# Mutations in a nanobody designed against a putative quinol monooxygenase from Vibrio

Target, a putative Vibrio quinol monooxygenase (possibly a single domain): MSEKTLTCVAVFAAREGKAQQLKEILDNLVIHTRKEPGCLSYEVFTSTENNQRFLVNELYKSKADFEYHSNTPYLKALQRELPKLAEEADIRTY

Starting nanobody: QVQLVESGGGLVQAEGSLRLSCLVSGDVDSFSNIGWYRQAPGKQREFVARIFIFDFPWYADSVRGRFTISKDNSKKTLYLQMGSLQPEDTAVYYCRLYDSKDYWGQGTQVTVSS

Modelled complex:
């Protein structure tokens, strides 16, 4: 009844020269996020046509579990660093 | 039916400040992924700032540090606090809500004189 899953897809375009640093920060976020009891999957992809572009595909048990994720210290730390590493960001939920 | 109505534009001198508001009316799925765009005469509409879900803001480099985006979920209102305004910030500012459909306001004029 209240267990409708939530998908989040985030796309980032790295700034020139920052792709490796951005990938490393996203990979570290995978480690932390997969420990969340409400996270069903969390995976980072690199575009085969543009290695400056990354997609993060996220699945949570519920909207409340995604809200928990959005308030974690490690996500807030990422949010402070993203403007230095990415020139574009697009984050959508489904 | 969803409507976005901008307000708060006007004429201001360089280095001045303005606060724009965008009132969202109608039944929206979520008050997220909402932001501001602007269009100067003869130019393409460009991104200014947006808030992603759960209040994560994102800014164009040209306004980062000078503009602050925020929202009040209870009032269904998006804000843009614009500081250190320059003549290059002169444009019509549009509110945009993107969720399952793409909604735009009619715009509010901001004119920055030198």
């Amino acid at each position: 009844m209240s267990e409708k899953t939530l998908t989040c897809v985030a796309v980032f375009a790295a700034r020139e020269g920052k792709a490796q640093q951005l990938k490393e920060i996203l990979d570290n976020l995978v480690i932390h996020t997969r420990k969340e009891p409400g996270c069903l999957s969390y995976e980072v992809f690199t575009s085969t046509e543009n290695n400056q572009r990354f997609l993060v595909n996220e699945l949570y048990k519920s909207k409340a579990d995604f809200e928990y994720h959005s308030n974690t210290p490690y996500l807030k730390a990422l949010q402070r660093e993203l403007p230095k590493l990415a020139e574009e960001a697009d984050i959508r939920t489904y | 039916q969803v409507q976005l109505v901008e307000s708060g534009g006007g004429l201001v001198q360089a280095e001045g400040s303005l606060r724009l508001s965008c009132l969202v009316s109608g039944d929206v799925d979520s008050f997220s992924n909402i932001g501001w765009y602007r269009q100067a005469p003869g130019k393409q509409r460009e991104f200014v700032a947006r808030i992603f879900i759960f209040d994560f803001p994102w800014y164009a480099d040209s306004v980062r540090g000078r503009f602050t985006i925020s929202k009040d979920n209870s009032k269904k209102t998006l804000y843009l606090q614009m500081g250190s305004l320059q003549p290059e910030d002169t444009a019509v500012y549009y509110c945009r809500l993107y969720d399952s459909k793409d909604y735009w306001g009619q715009g509010t004029q901001v004119t920055v004189s030198s």

All structures and outcomes described here came from computation, and none was measured in the laboratory.

(1) Mutating the binder's F to I at position 52, in CDR2, greatly decreased predicted affinity, and the starting design remained the incumbent. The phenylalanine had rested on target strand residues A89, D90 and I91, whereas the mutant could not be placed reliably. A short, branched side chain may have been unable to cover this strand as a flat ring did.

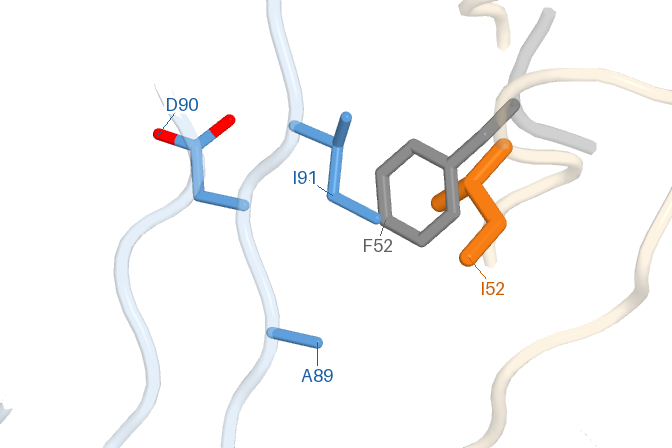
F to I at position 52 near target A89, D90 and I91, with the old side chain in gray, the new one in orange and target residues in blue. Throughout, dashed lines are the polar contacts of just the one model drawn; the description keeps to bonds found in a majority of the models.

(2) With F to Y at position 52, the nanobody was less likely to bind, by the model, and the incumbent stood. Tyrosine kept the contact with target I91 and hydrogen-bonded to the A89 backbone, but binder R50 lost its salt bridge to target D90. That loss may have outweighed the new bond.

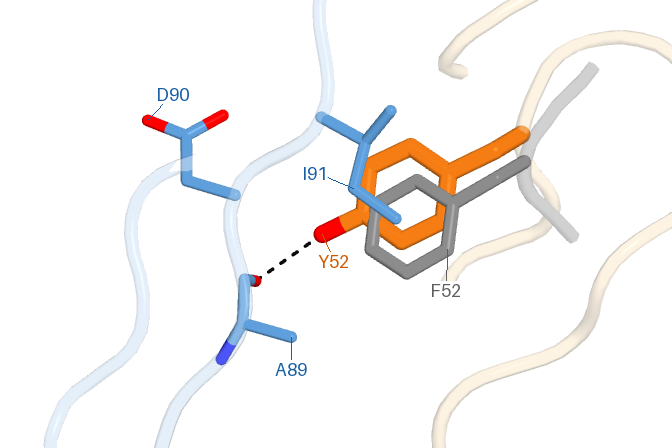
F to Y at position 52, beside target A89, D90 and I91.

(3) Two CDR2 mutations, I to L at position 53 and F to L at position 54, sharply lowered predicted affinity and were discarded. Binder I53 had touched target F66 and T93, while F54 had lain against helix residues F66, E67 and S70. No dependable complex emerged, suggesting that hydrophobic character alone was insufficient here.

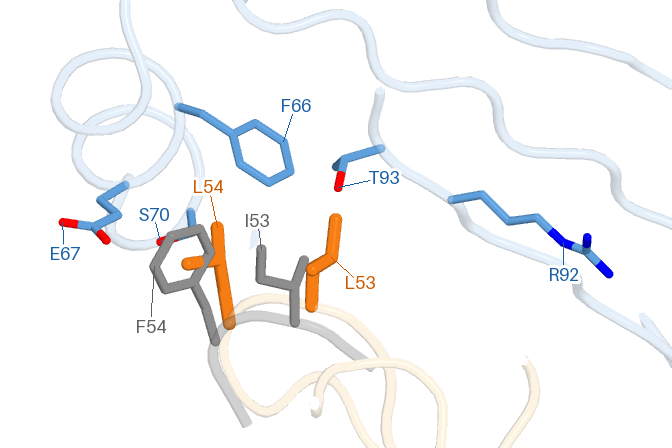
I to L at position 53 and F to L at position 54, with target F66, E67, S70 and T93.

(4) A mutant combining R to K at position 50, F to L at position 54, F to V at position 56 and Y to F at position 98 was far less likely to bind, by the model, and was dropped. Its placement was uncertain. In the incumbent's CDR2, R50 had paired with target D90, and F56 had covered target Q79, L82 and I91. In CDR3, Y98 had hydrogen-bonded to target R92. Smaller hydrophobic groups and a missing hydroxyl could each have contributed.

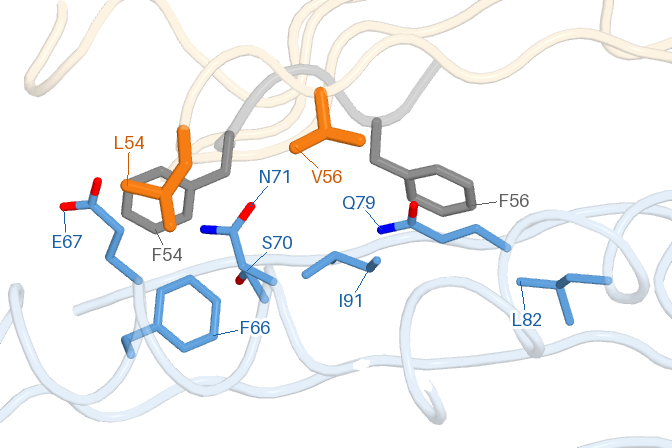
F to L at position 54 and F to V at position 56, with target F66, S70, Q79, L82 and I91.

(5) Predicted affinity fell steeply with N to W at position 33, R to Q at position 50, F to L at position 54 and Y to S at position 98, leaving the incumbent in place. The model found no convincing arrangement. Glutamine could not supply the charge that had paired with target D90, and tryptophan may have crowded the CDR1 site where N33 had grazed target I91 and R92.

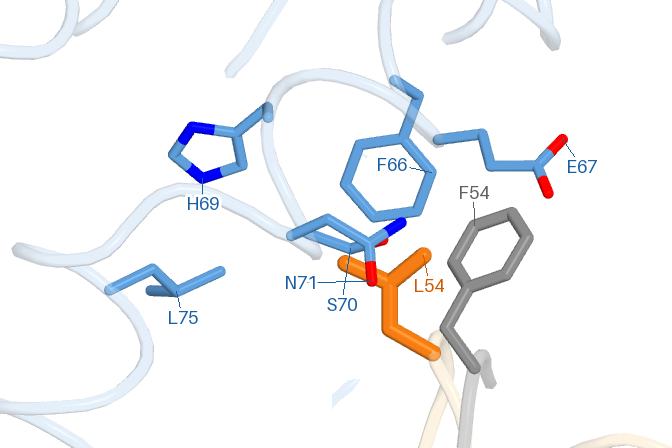
F to L at position 54, with the mutant superimposed on the incumbent's pose, near target F66, E67 and S70.

(6) Together, F to T at position 31, in CDR1, and F to S at position 54 increased predicted affinity, and this mutant became the incumbent. Binder F31 had made no persistent contact, while T31 brushed target T93. S54 only skimmed target F66 and S70, so the ring at this position appeared dispensable. Binder N33 gained a hydrogen bond to the backbone of target I91, and Y98 lost its bond to target R92. The smaller side chains may have let the loops settle differently, although neither was tested alone.

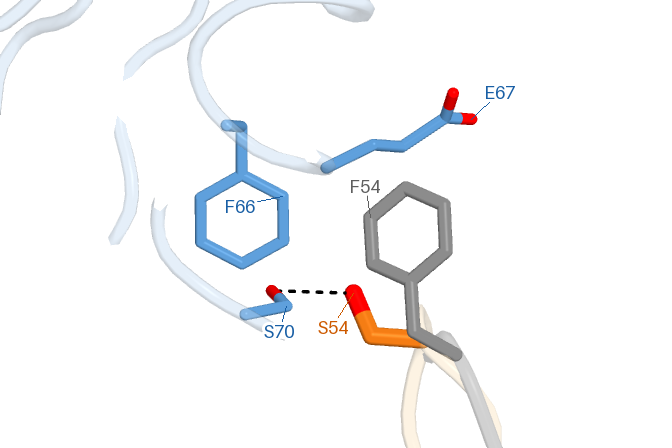
F to S at position 54, facing target F66, E67 and S70.

(7) The combination of N to G at position 33, S to D at position 54, F to W at position 56 and Y to N at position 98 made binding much less likely in the model and was rejected. No reliable pose was obtained. Glycine lacked the side chain that N33 had presented to target I91, and aspartate may have been repelled by target E67. The ring resting on target R92 was also removed.

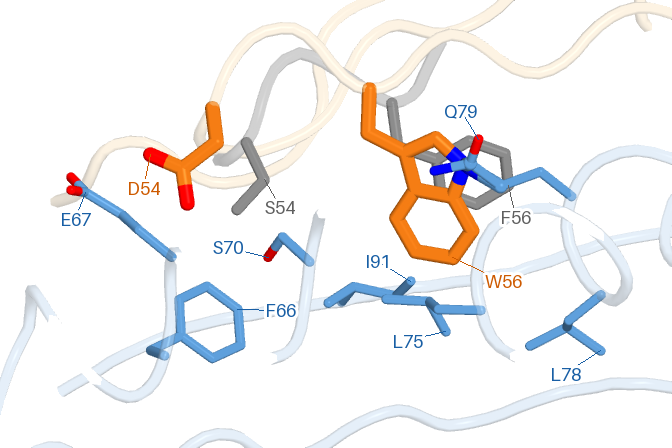
S to D at position 54 and F to W at position 56, with target F66, E67, S70, Q79 and I91.

(8) Changing S to N at position 54 and W to F at position 58, both in CDR2, decreased predicted affinity, so the incumbent was retained. N54 hydrogen-bonded to target Q79 and the S70 backbone. The smaller ring at 58 kept target L82, E88 and A89 but exchanged P83 and A86 for E87. The binder shifted, gaining CDR1 contacts while its F52, I53 and F56 lost packing against target D90, T93 and L82, respectively. Those losses possibly exceeded the gains.

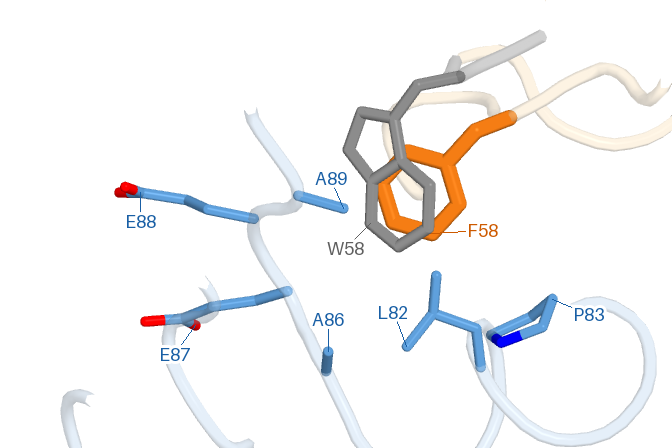
W to F at position 58, with target L82, P83 and A86 through A89.

(9) A mutant carrying F to Y at position 52, S to N at position 54, W to F at position 58 and S to N at position 100 was more likely to bind, by the model, and took over as the incumbent. N54 and F58 repeated their contacts from mutant 8, and Y52 bonded to the backbone of target A89. In CDR3, where S100 had lacked a lasting partner, N100 lay against target Y94 and formed a main-chain hydrogen bond with the T93 backbone. The pose moved, bringing binder T31 onto target K63, F66 and E67, and drawing F56 off target L82 and I91. Only positions 52 and 100 differed from mutant 8, so together they made the difference, perhaps by securing the target strand at two points.

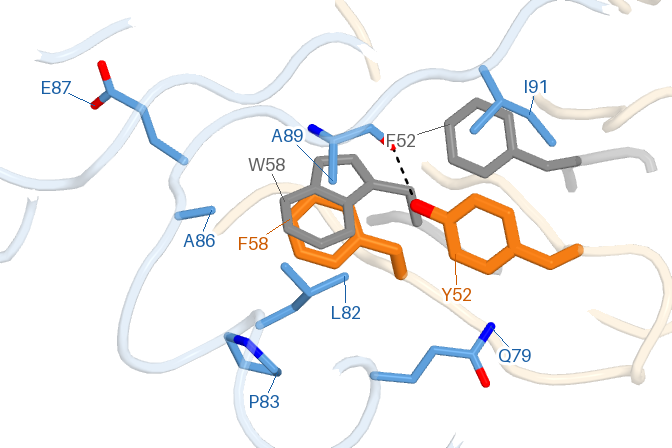
F to Y at position 52 and W to F at position 58, with target L82, E87, A89 and I91.

(10) Introducing T to D at position 31, N to D at position 33, F to I at position 58 and N to R at position 100 caused a large decrease in predicted affinity, and none was kept. The mutant had no well-defined pose. Binder T31 had touched target E67 and N33 had bonded to target D90, so both aspartates plausibly met like charges. The ring against target L82 and E87 through A89 was lost as well.

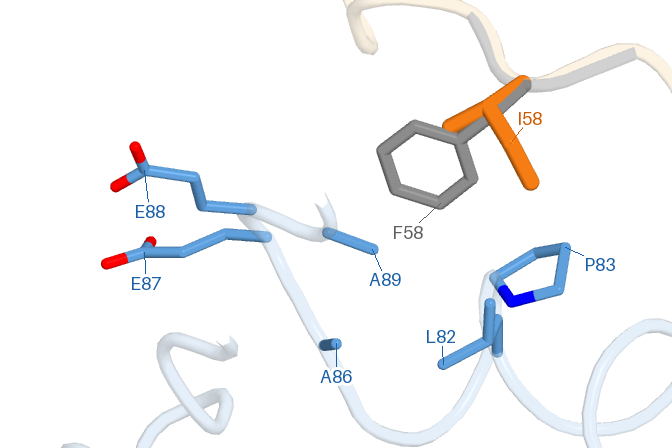
F to I at position 58, with the mutant overlaid on the incumbent's pose, near target L82, E87, E88 and A89.

(11) On its own, Y to E at position 98 made the nanobody far less likely to bind, by the model, and was set aside. Tyrosine had lain against target R92 and Y94 and hydrogen-bonded to the latter. Glutamate gave up these contacts and sat near the negatively charged target D90, which lost its bond to binder N33. Lost packing and repulsion probably both mattered.

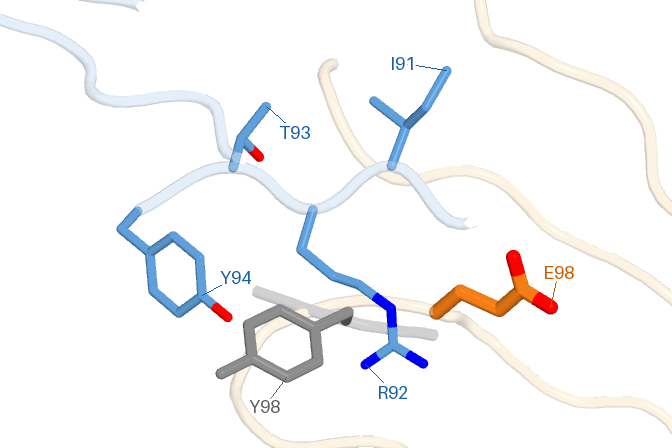
Y to E at position 98, alongside target I91 through Y94.

(12) Predicted affinity dropped markedly after I to M at position 34, in CDR1, and P to T at position 57, in CDR2, and the incumbent was unchanged. Neither original residue had consistently touched the target, and the mutant could not be positioned with confidence. The contacts did not explain the result, though altered loop shape was a possibility.

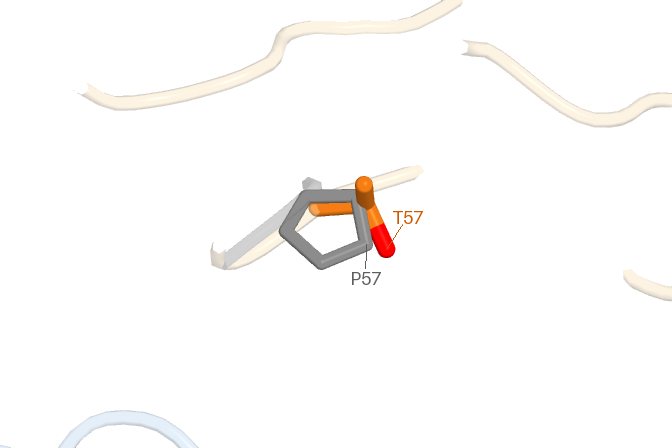
P to T at position 57, with no target residue near enough to be drawn.

(13) The CDR1 mutation S to W at position 30 raised predicted affinity and was adopted into the incumbent. Serine had hydrogen-bonded to target K63, whereas tryptophan made no sustained contact. Binder T31 traded its packing on the helix for a hydrogen bond to target K63, and I53 gained contact with target F66. The benefit seemed indirect and was not fully explained by these changes.

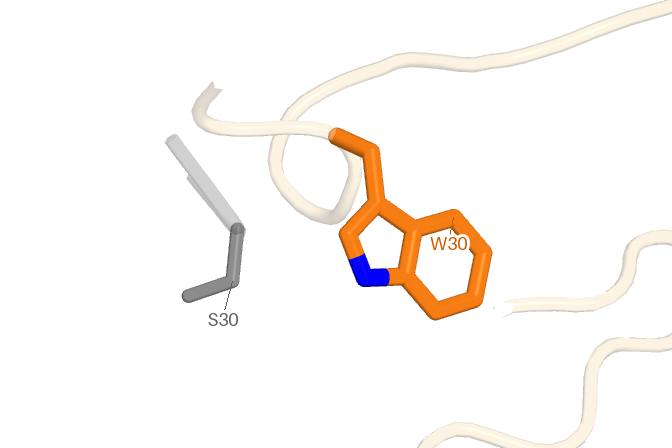
S to W at position 30, with the earlier binder superimposed on the new pose and no target residue near enough to be drawn.

(14) With S to A at position 32, N to S at position 33, D to S at position 99 and N to Y at position 100, modelled binding became far less likely, and the incumbent stayed. Positions 32 and 99, in CDR1 and CDR3, remained marginal to the interface. S33 lost the asparagine's bonds to target D90 and I91, and Y100 kept contact with target Y94 but not the backbone bond to T93. Binder R50 also lost its salt bridge to target D90. A new one between binder D102 and target R92 apparently did not compensate.

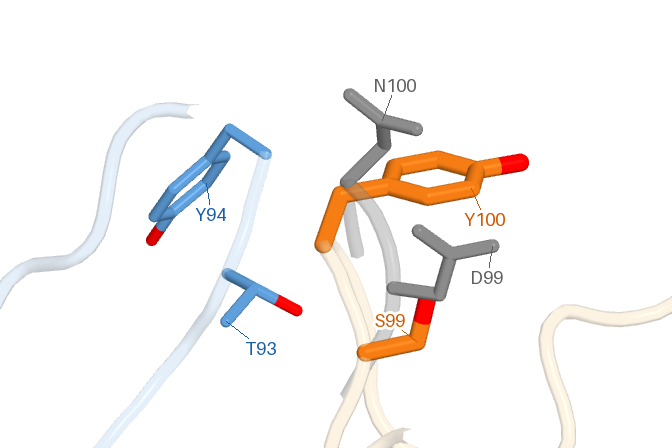
D to S at position 99 and N to Y at position 100, beside target T93 and Y94.

(15) Mutation of R to N at position 96, in CDR3, lowered predicted affinity and was not retained. Arginine had formed a salt bridge with target D90 despite lying near target R92, while asparagine had no stable partner. The binder shifted, gaining contacts at target S70 and N71 but losing others at K63 and D90. Attraction to D90 therefore seemed worth the nearby like charge.

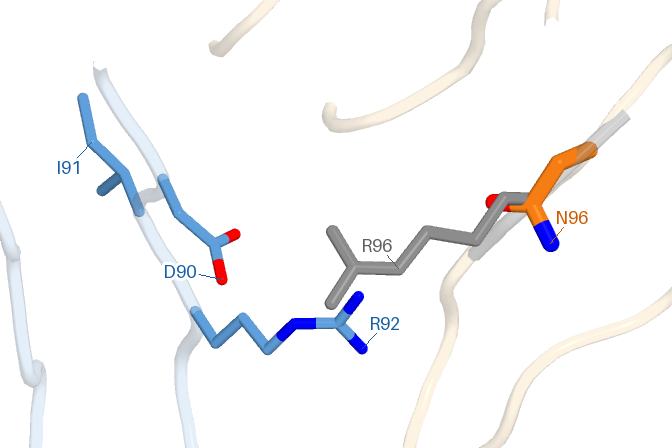
R to N at position 96, with target D90, I91 and R92.

(16) By the model, S to N at position 32, R to K at position 50, Y to S at position 52 and Y to K at position 98 left the nanobody much less likely to bind, and the incumbent held. No credible complex was predicted. Binder R50 and Y52 had both bonded to the backbone of target A89, which their replacements may not have reached, and lysine at 98 could have been repelled by target R92.

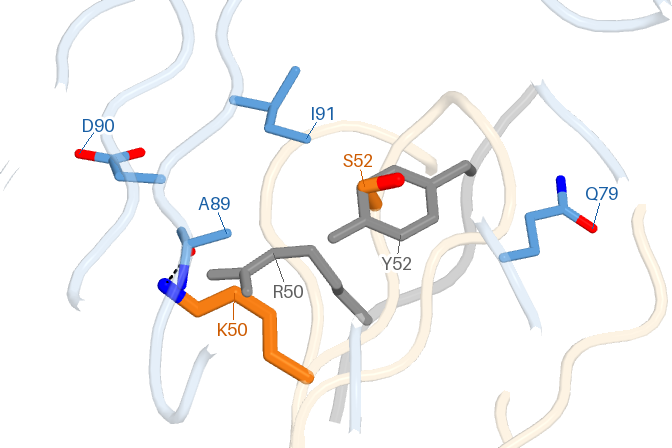
R to K at position 50 and Y to S at position 52, with target Q79, A89, D90 and I91.

(17) A large loss of predicted affinity followed F to P at position 56, which was not carried forward. The ring had rested on target helix residues Q79 and R80, and the mutant's placement was unresolved. Proline removed that surface and may also have distorted the CDR2 backbone.

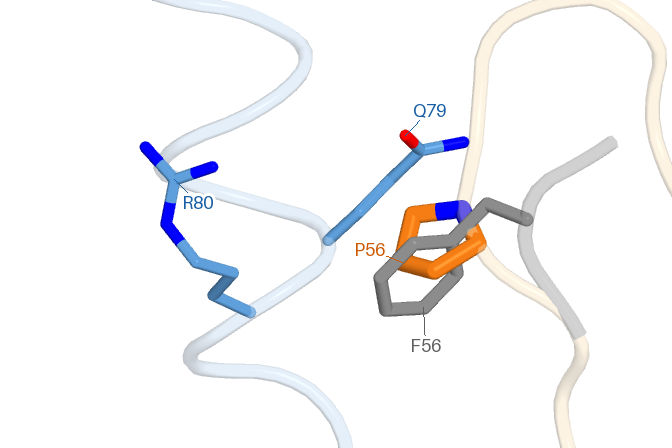
F to P at position 56, with the mutant overlaid on the incumbent's pose, near target Q79 and R80.

Mutant 13 was the best design overall, with a predicted affinity far above that of the starting nanobody. It differed from the start in carrying W30, T31, Y52, N54, F58 and N100.

Final nanobody: QVQLVESGGGLVQAEGSLRLSCLVSGDVDWTSNIGWYRQAPGKQREFVARIYINDFPFYADSVRGRFTISKDNSKKTLYLQMGSLQPEDTAVYYCRLYDNKDYWGQGTQVTVSS

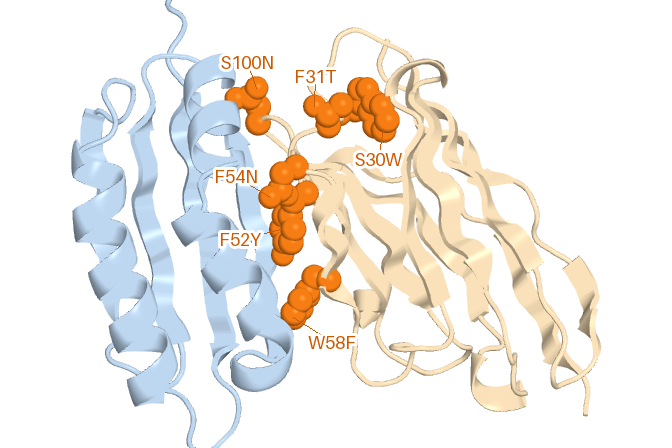
The whole final complex, with the target in pale blue, the binder in pale orange and side chains that differ from the start as orange spheres.

The predictions favored a binder that engaged the target strand from E87 to Y94. Target D90 was best met by arginines at binder positions 50 and 96 and an asparagine at 33, while binder Y52 and N100, in combination, supplied hydrogen bonds to the strand's backbone. Single mutations supported aromatic rings at 52, 56 and 98, and every incumbent also had one at 58. Along the target's helical surface, the preferred design placed polar binder residues D29 and T31 at K63, hydrophobic I53 at F66, and neutral, polar N54 at S70 and Q79. The predictions disfavored isoleucine at 52, proline at 56, asparagine at 96 and glutamate at 98. Less certainly, because these mutations came in groups, they also argued against acidic residues at 31, 33 or 54, near target E67 and D90, and against disturbing binder I34 and P57.